Student: The target is protein GrpE, with this sequence: MLSEGDEVKKELNIQDLLQVMVSMKSDLKTINKNSKKSIMSIESLKEDLHRNSKENFKLKKEIEEKKANEIKIYRKIILILDQIDSFHKFILTLDNEEFSHNLEIMKKVIRKEISEINLVEIKSMGELFNPELHKCIAVEEDQSRESKEIISVIEKGYMFRGRVIRPASVIIAR

The starting minibinder is: SSDLKRLAFQLIDSFNDALDEFKRSFGDDGDDLADEFERAIRRFERAIASADDDGIESLLFRLLSTGFAMILKLVISSDDDD

A model of the two together, with the target as the first chain:
Amino acid sequence: MLSEGDEVKKELNIQDLLQVMVSMKSDLKTINKNSKKSIMSIESLKEDLHRNSKENFKLKKEIEEKKANEIKIYRKIILILDQIDSFHKFILTLDNEEFSHNLEIMKKVIRKEISEINLVEIKSMGELFNPELHKCIAVEEDQSRESKEIISVIEKGYMFRGRVIRPASVIIAR
Amino acid sequence: SSDLKRLAFQLIDSFNDALDEFKRSFGDDGDDLADEFERAIRRFERAIASADDDGIESLLFRLLSTGFAMILKLVISSDDDD
Repeated sequence: MLSEGDEVKKELNIQDLLQVMVSMKSDLKTINKNSKKSIMSIESLKEDLHRNSKENFKLKKEIEEKKANEIKIYRKIILILDQIDSFHKFILTLDNEEFSHNLEIMKKVIRKEISEINLVEIKSMGELFNPELHKCIAVEEDQSRESKEIISVIEKGYMFRGRVIRPASVIIAR
Repeated sequence: SSDLKRLAFQLIDSFNDALDEFKRSFGDDGDDLADEFERAIRRFERAIASADDDGIESLLFRLLSTGFAMILKLVISSDDDD
């Protein structure tokens, strides 16, 4: 290291020091101004975040209400499907084969149309009992069937978009 | 047969219940379609009331076909803003 005194003398002119101090004061003023701008921006972002959080909660609530309303309508549609099935059974007792056949064709059309809105019948007859899809009403002895095989469907079950709206009510073999 | 008329009126009641539930659930959305559906059901109700045994089977078939087509239109139109 060479003479520190010569480098110090070059740096320590009183006017040079004052100019450095003036430059530092200007830089500090700029930093302070930018810091105030940053604080104001942070406060604005906090307000936006809080408002967005409230909007998010409101939107989630509205979505859940819409889903609940859809289920209410689909339950009404399911009741109409049950009435069609009961009507079909009645027509069979009247021995009107042409009307019964035409009604069976219409039931197929209706099932295709409701499947387009993701409302589908739960497969039950001949299947193994699944408590997520089926409700067991009774158990009957039937050695010709697998244990817990569904042997009768008392009330059809339906799903909407993979969610069970109503489980099928069934009788199973033991 | 009077049993067929009774079943037809039960179907009318069920379609009206579905329409009422739609109005409660979605408010005035789809009002034009809901009004059209209501008018169609009233036409079927009047026709069923005056039908004889031969006419009632055809009316039941048409009520089912029309009623489901209109319910599905209501559901689809209310669900989709796109």

All structures and effects on binding here are computed predictions, not measurements.

What does L11I do to the binder, whose Leu11 only grazes target Gln83?

Tutor: Predicted affinity is lower. Ile11 grazes Gln83 too, so the contacts don't explain the loss. The starting sequence remains the working design, which changes only when a mutant improves on it.

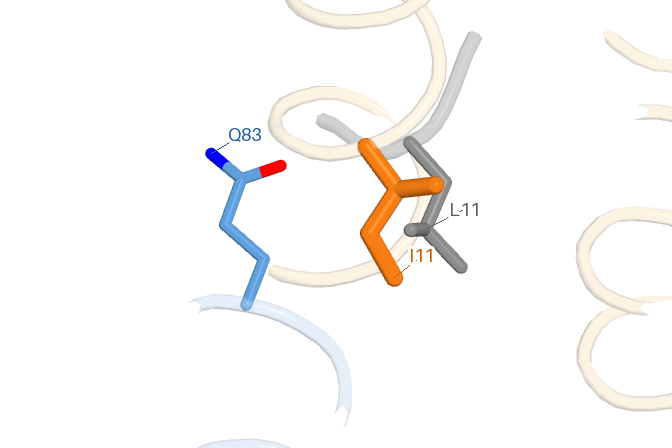
L11I beside target Gln83, with the old side chain gray, the new one orange and target residues blue. The close-ups each come from a single predicted structure, whose polar contacts are dashed; the text follows the consensus of the predictions, so the two can differ.

Student: What about V75L? Binder Val75, in helix 3, rests against target Tyr74.

Tutor: This mutant is less likely to bind, by the model. Leu75 meets target Ile73 instead of Tyr74, so the longer side chain may not fit where valine sits.

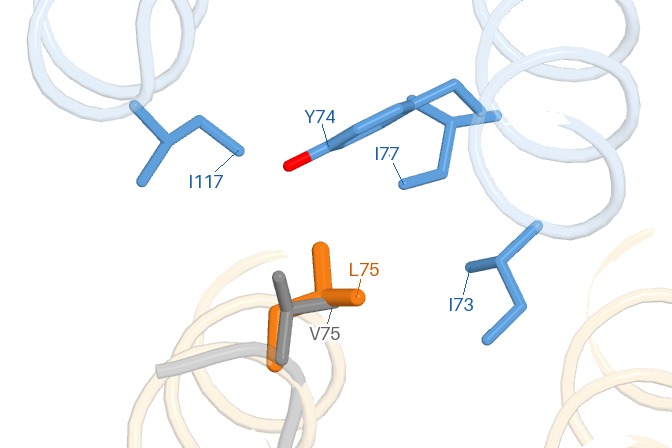
V75L with target Ile73, Tyr74, Ile77 and Ile117.

Student: In the binder's helix 1, Glu21 lies against target Lys72, Ile73 and Lys76. How does E21Y fare?

Tutor: It brings a large predicted loss. The model cannot place the binder reliably, so there are no new contacts to read. A flexible, negative side chain probably suits those lysines better than a bulky, neutral ring.

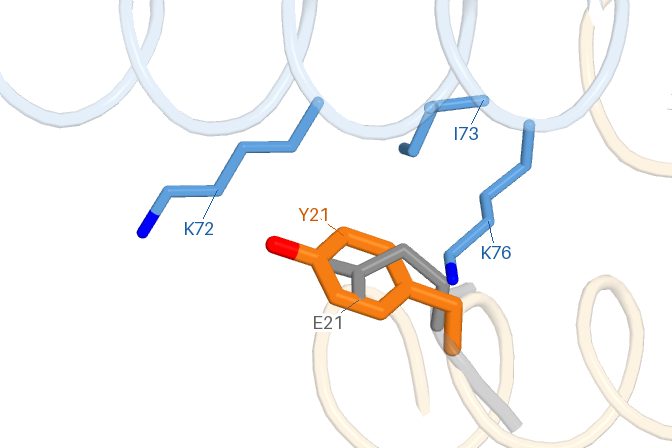
E21Y with target Lys72, Ile73 and Lys76.

Student: And L11H, replacing the leucine that brushes target Gln83?

Tutor: Predicted affinity is far lower, and the modelled complex is too uncertain to interpret. Perhaps a polar ring disrupts packing that needs an aliphatic side chain.

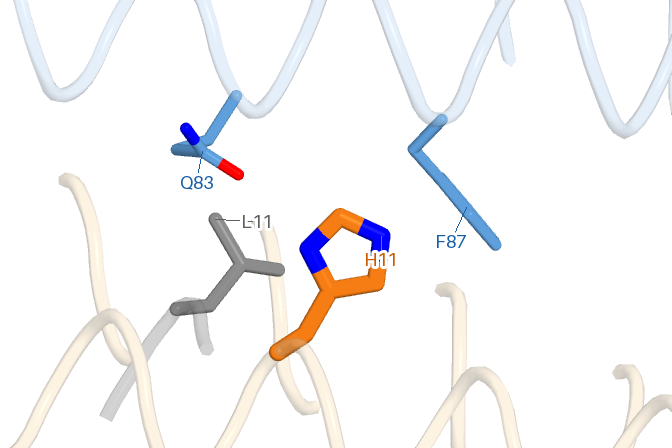
L11H with target Gln83 and Phe87.

Student: Binder Asp3 touches target Phe90. What happens with D3N?

Tutor: Predicted affinity is essentially unchanged, so Asp3 stays. Asn3 still touches Phe90, while binder Leu64 loses target Met106. The charge at position 3 seems to matter little.

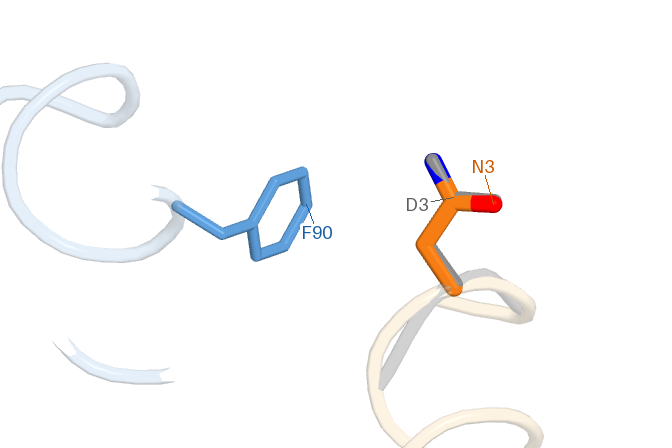
D3N beside target Phe90.

Student: In helix 3, binder Glu57 hydrogen-bonds to target Asn96 and leans on Phe99. What does E57V do?

Tutor: It gives a predicted gain and enters the working design. Val57 keeps Phe99 without the hydrogen bond, and binder Asp3 loses target Phe90. A small nonpolar residue probably suits this hydrophobic patch better than a carboxylate, which is costly to shield from water.

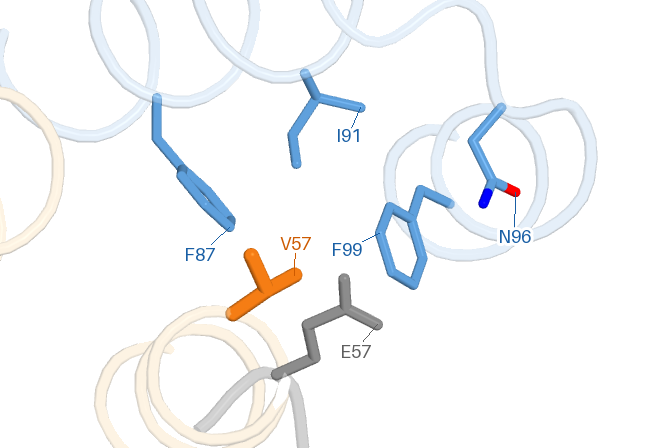
E57V with target Phe87, Ile91, Asn96 and Phe99.

Student: Binder Phe68 reaches target Ile77, Ile80, Leu81, Ile84, Ile110 and Ile114. How about F68I?

Tutor: Predicted affinity is higher, so Ile68 is carried forward with Val57. It touches only Ile80 and Ile110, but binder Phe26 gains target Asn69, and binder Val75 gains target Ile73. The smaller side chain may let the helices settle better against this aliphatic surface, even though the ring has more neighbours.

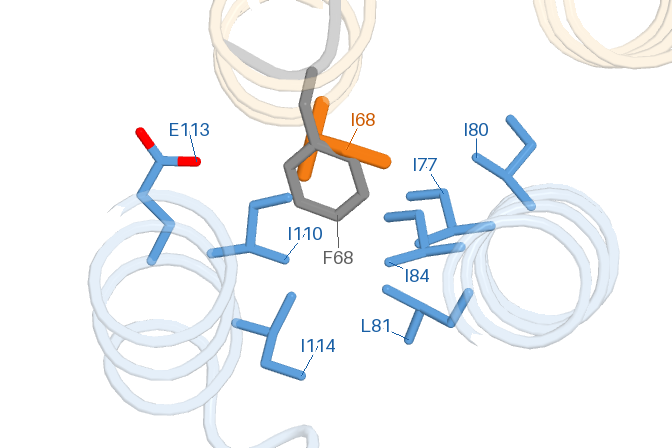
F68I among target Ile77, Ile80, Leu81, Ile84, Ile110 and Ile114.

Student: What of L64I, where binder Leu64 sits against target Ile84, Phe87 and Met106?

Tutor: The prediction holds level, and Leu64 stays. Ile64 keeps the same partners. Binder Ile68 gains target Ile84, while binder Ser14, Phe26 and Val57 lose target Ile80, Asn69 and Ile91, respectively. Either isomer seems to fill the space adequately.

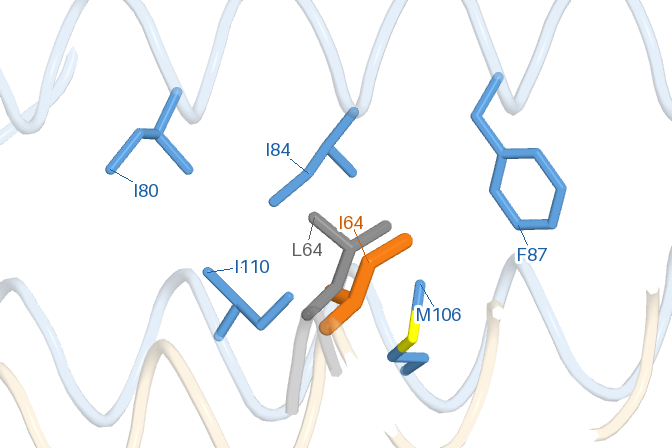
L64I with target Ile84, Phe87 and Met106.

Student: At the binder's tail, Asp82 forms a salt bridge with target Lys66. What does D82Q change?

Tutor: Predicted affinity is about the same, so it isn't adopted. Gln82 has no lasting contact with the target. A salt bridge on a presumably mobile, exposed end may be worth little.

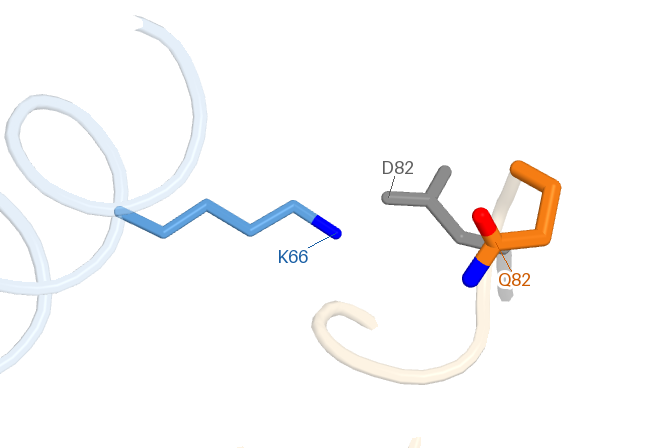
D82Q beside target Lys66.

Student: Binder Phe61 sits among target Phe87, Phe99, Asn102, Leu103 and Met106. And F61S?

Tutor: By the model, that mutant is far less likely to bind. Ser61 merely skims Met106, and binder Leu64 loses Phe87. Binder Asp3 and Leu7 gain target Phe90, with Leu7 leaving target Ser86. Serine probably leaves a hydrophobic pocket unfilled.

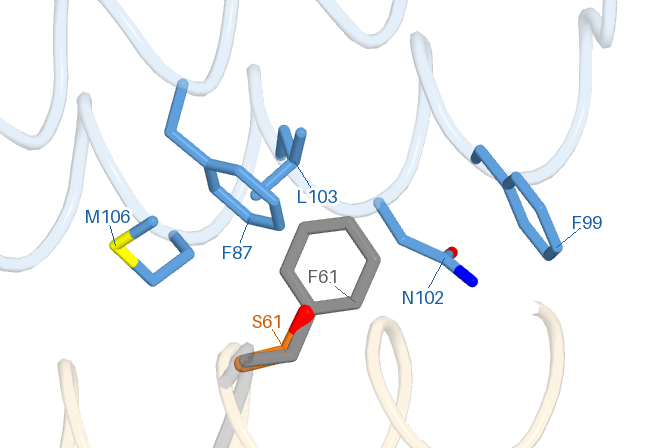
F61S with target Phe87, Phe99, Asn102, Leu103 and Met106.

Student: Binder Val57 now touches target Ile91 and Phe99. What happens with V57Y?

Tutor: The predicted loss is large. Tyr57 keeps only Phe99, binder Phe61 loses target Phe87, and binder Val75 loses target Ile73. Binder Asp3 and Leu7 shift their contacts as in F61S. The ring is probably too bulky here and disturbs how the binder sits.

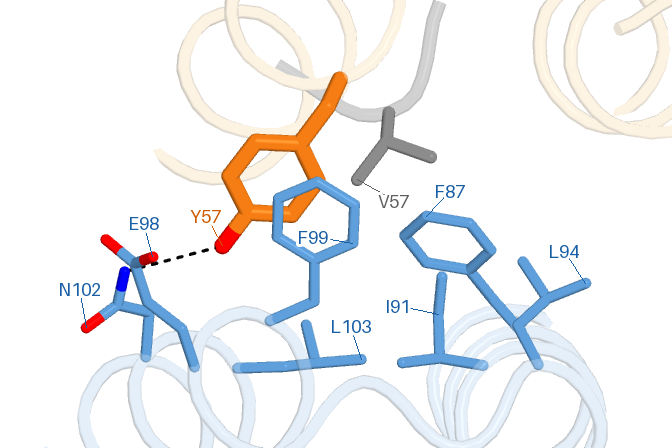
V57Y with target Phe87, Ile91, Leu94 and Phe99.

Student: In the working design, Leu11 now rests against target Gln83. What does L11I do in this setting?

Tutor: Here predicted affinity is higher, and Ile11 joins Val57 and Ile68. It still contacts Gln83, binder Gln10 gains a backbone hydrogen bond to that residue, and binder Leu4 and Val57 reach target Phe87. Since the same replacement is unfavorable in the starting sequence, the intervening changes may seat the binder in a way that suits isoleucine.

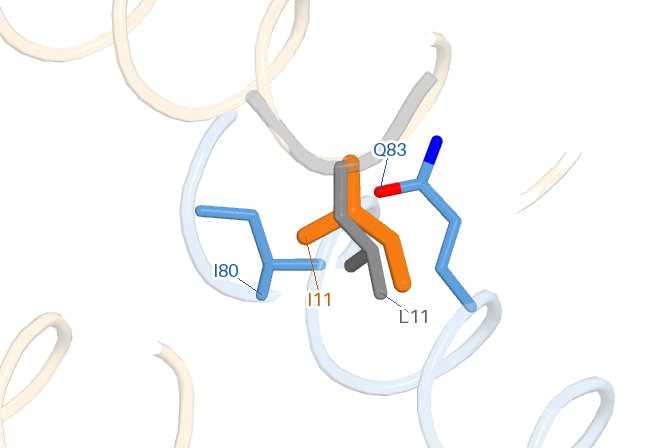
L11I with target Ile80 and Gln83.

Student: Binder Asp79 touches target Lys66 and forms a salt bridge with it, but lies near the negative target Glu70. How does D79R do?

Tutor: There is no clear predicted change, so Asp79 stays. Arg79 forms a salt bridge with Glu70 and a hydrogen bond with target Tyr74, but approaches target Arg161. Binder Val75 and Ile76 gain target Tyr74 and Ile117, respectively. Either charge meets both attraction and repulsion, which may explain the tie.

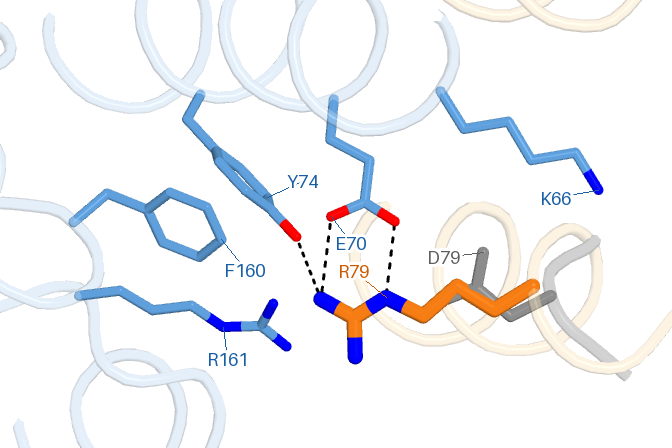
D79R with target Lys66, Glu70, Tyr74 and Arg161.

Student: And L4K? Binder Leu4 lies against target Phe87 and Phe90.

Tutor: Predicted affinity is lower. Lys4 keeps only Phe90. Despite new contacts elsewhere, binder Gln10 loses its hydrogen bond, and binder Leu7 and Ser14 lose target Ser86 and Ile80, respectively. A charged side chain probably covers these rings less well than leucine.

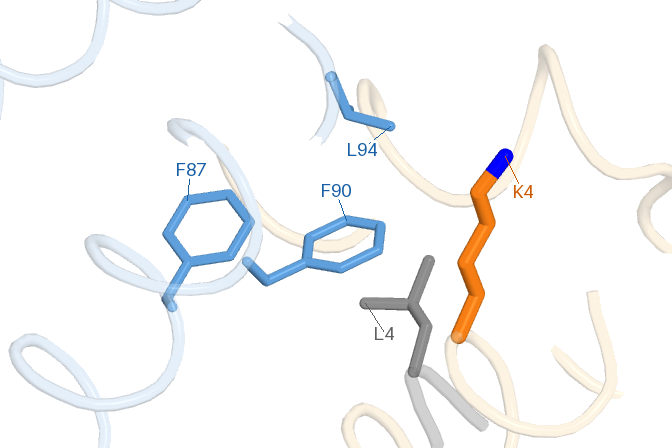
L4K with target Phe87, Phe90 and Leu94.

Student: Binder Leu72 contacts target Tyr74, Ile77, Glu113, Ile114 and Ile117. What about L72I?

Tutor: It is about as likely to bind, by the model, and Leu72 stays. Ile72 gives up Tyr74 and Ile77, binder Leu4 loses target Phe87, and binder Asp79 loses target Lys66. Binder Val75 picks up Tyr74, which may partly compensate.

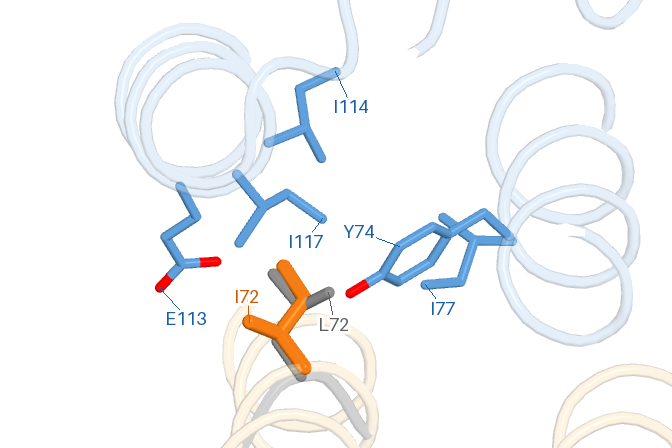
L72I with target Tyr74, Ile77, Glu113, Ile114 and Ile117.

Student: Binder Ser14 touches target Ile80 and hydrogen-bonds to Gln83. What does S14A do?

Tutor: Predicted affinity hardly moves, so Ser14 remains. Ala14 keeps Ile80, although its hydrogen bond and that of binder Gln10 disappear, and binder Leu4 and Val57 lose target Phe87. The hydroxyl seems dispensable, perhaps because water can satisfy Gln83 equally well.

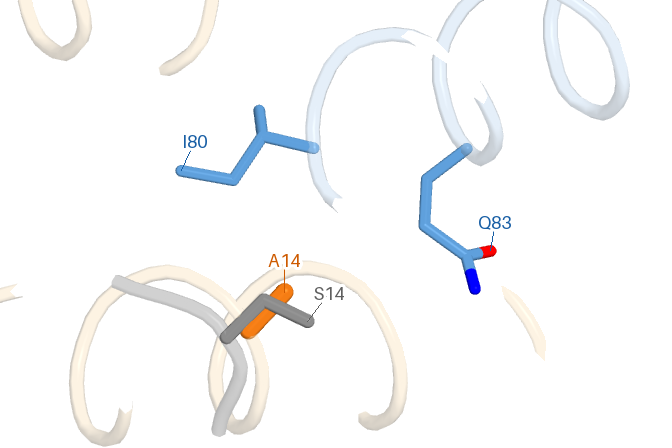
S14A with target Ile80 and Gln83.

Student: How about I76K, where binder Ile76 just brushes target Ile117?

Tutor: The predicted effect is neutral, and Ile76 is retained. Lys76 finds no stable partner, and binder Asp79 loses its packing against target Lys66. At this edge of the interface, lysine can probably point into water.

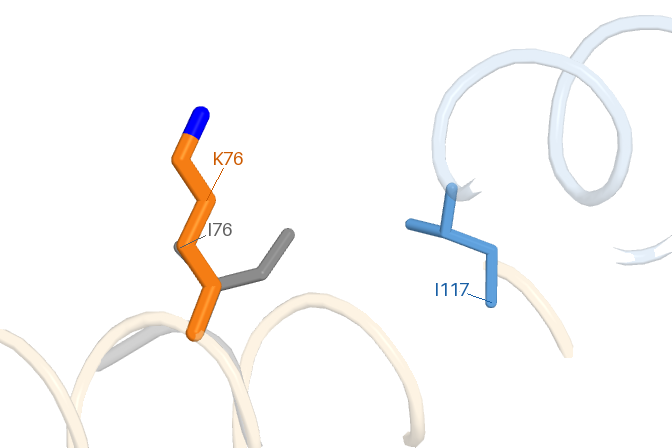
I76K beside target Ile117.

Student: Binder Asp3 now has no persistent contact with the target. What comes of D3R?

Tutor: Neither a predicted gain nor a loss, so it isn't kept. Arg3 also stays clear of the target, while binder Asp54 gains target Phe99 and binder Leu4 loses target Phe87. As with D3N, this position appears indifferent to charge.

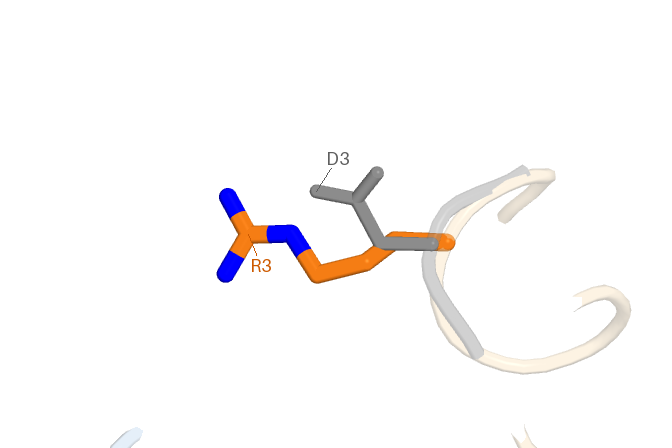
D3R, with no target residue close enough to draw.

Student: Which design comes out best overall?

Tutor: The one carrying L11I, E57V and F68I. Its predicted affinity is far higher than the starting binder's, and its interface is modelled with confidence. Its sequence is: SSDLKRLAFQIIDSFNDALDEFKRSFGDDGDDLADEFERAIRRFERAIASADDDGIVSLLFRLLSTGIAMILKLVISSDDDD

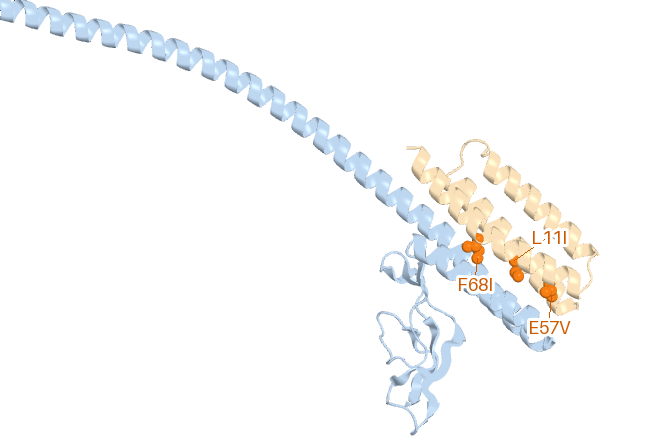
The final complex, with the target pale blue, the binder pale orange and the side chains from L11I, E57V and F68I as orange spheres.

Student: So what does this target want from a binder?

Tutor: The predictions favor a mostly hydrophobic face formed by binder helices 1 and 3, with size matched to each site. Around target Phe87, Phe90 and Phe99, they favor a large aromatic at binder position 61, a small nonpolar residue at 57 and leucine at 4. Along the target's isoleucine-rich stretch, isoleucine is preferred to phenylalanine at binder position 68 and valine to leucine at 75, while 64 and 72 accept leucine or isoleucine. At 11, isoleucine is favored only in the design that already has Val57 and Ile68.

Among the binder's polar residues, Glu21 beside the target's lysines looks worth keeping, though tyrosine is its only comparison. Positions 3, 14, 76, 79 and 82 tolerate the replacements tried, with no predicted benefit. The predictions argue against tyrosine at 21 or 57, histidine at 11, lysine at 4, and trading the ring of Phe61 for a small polar side chain.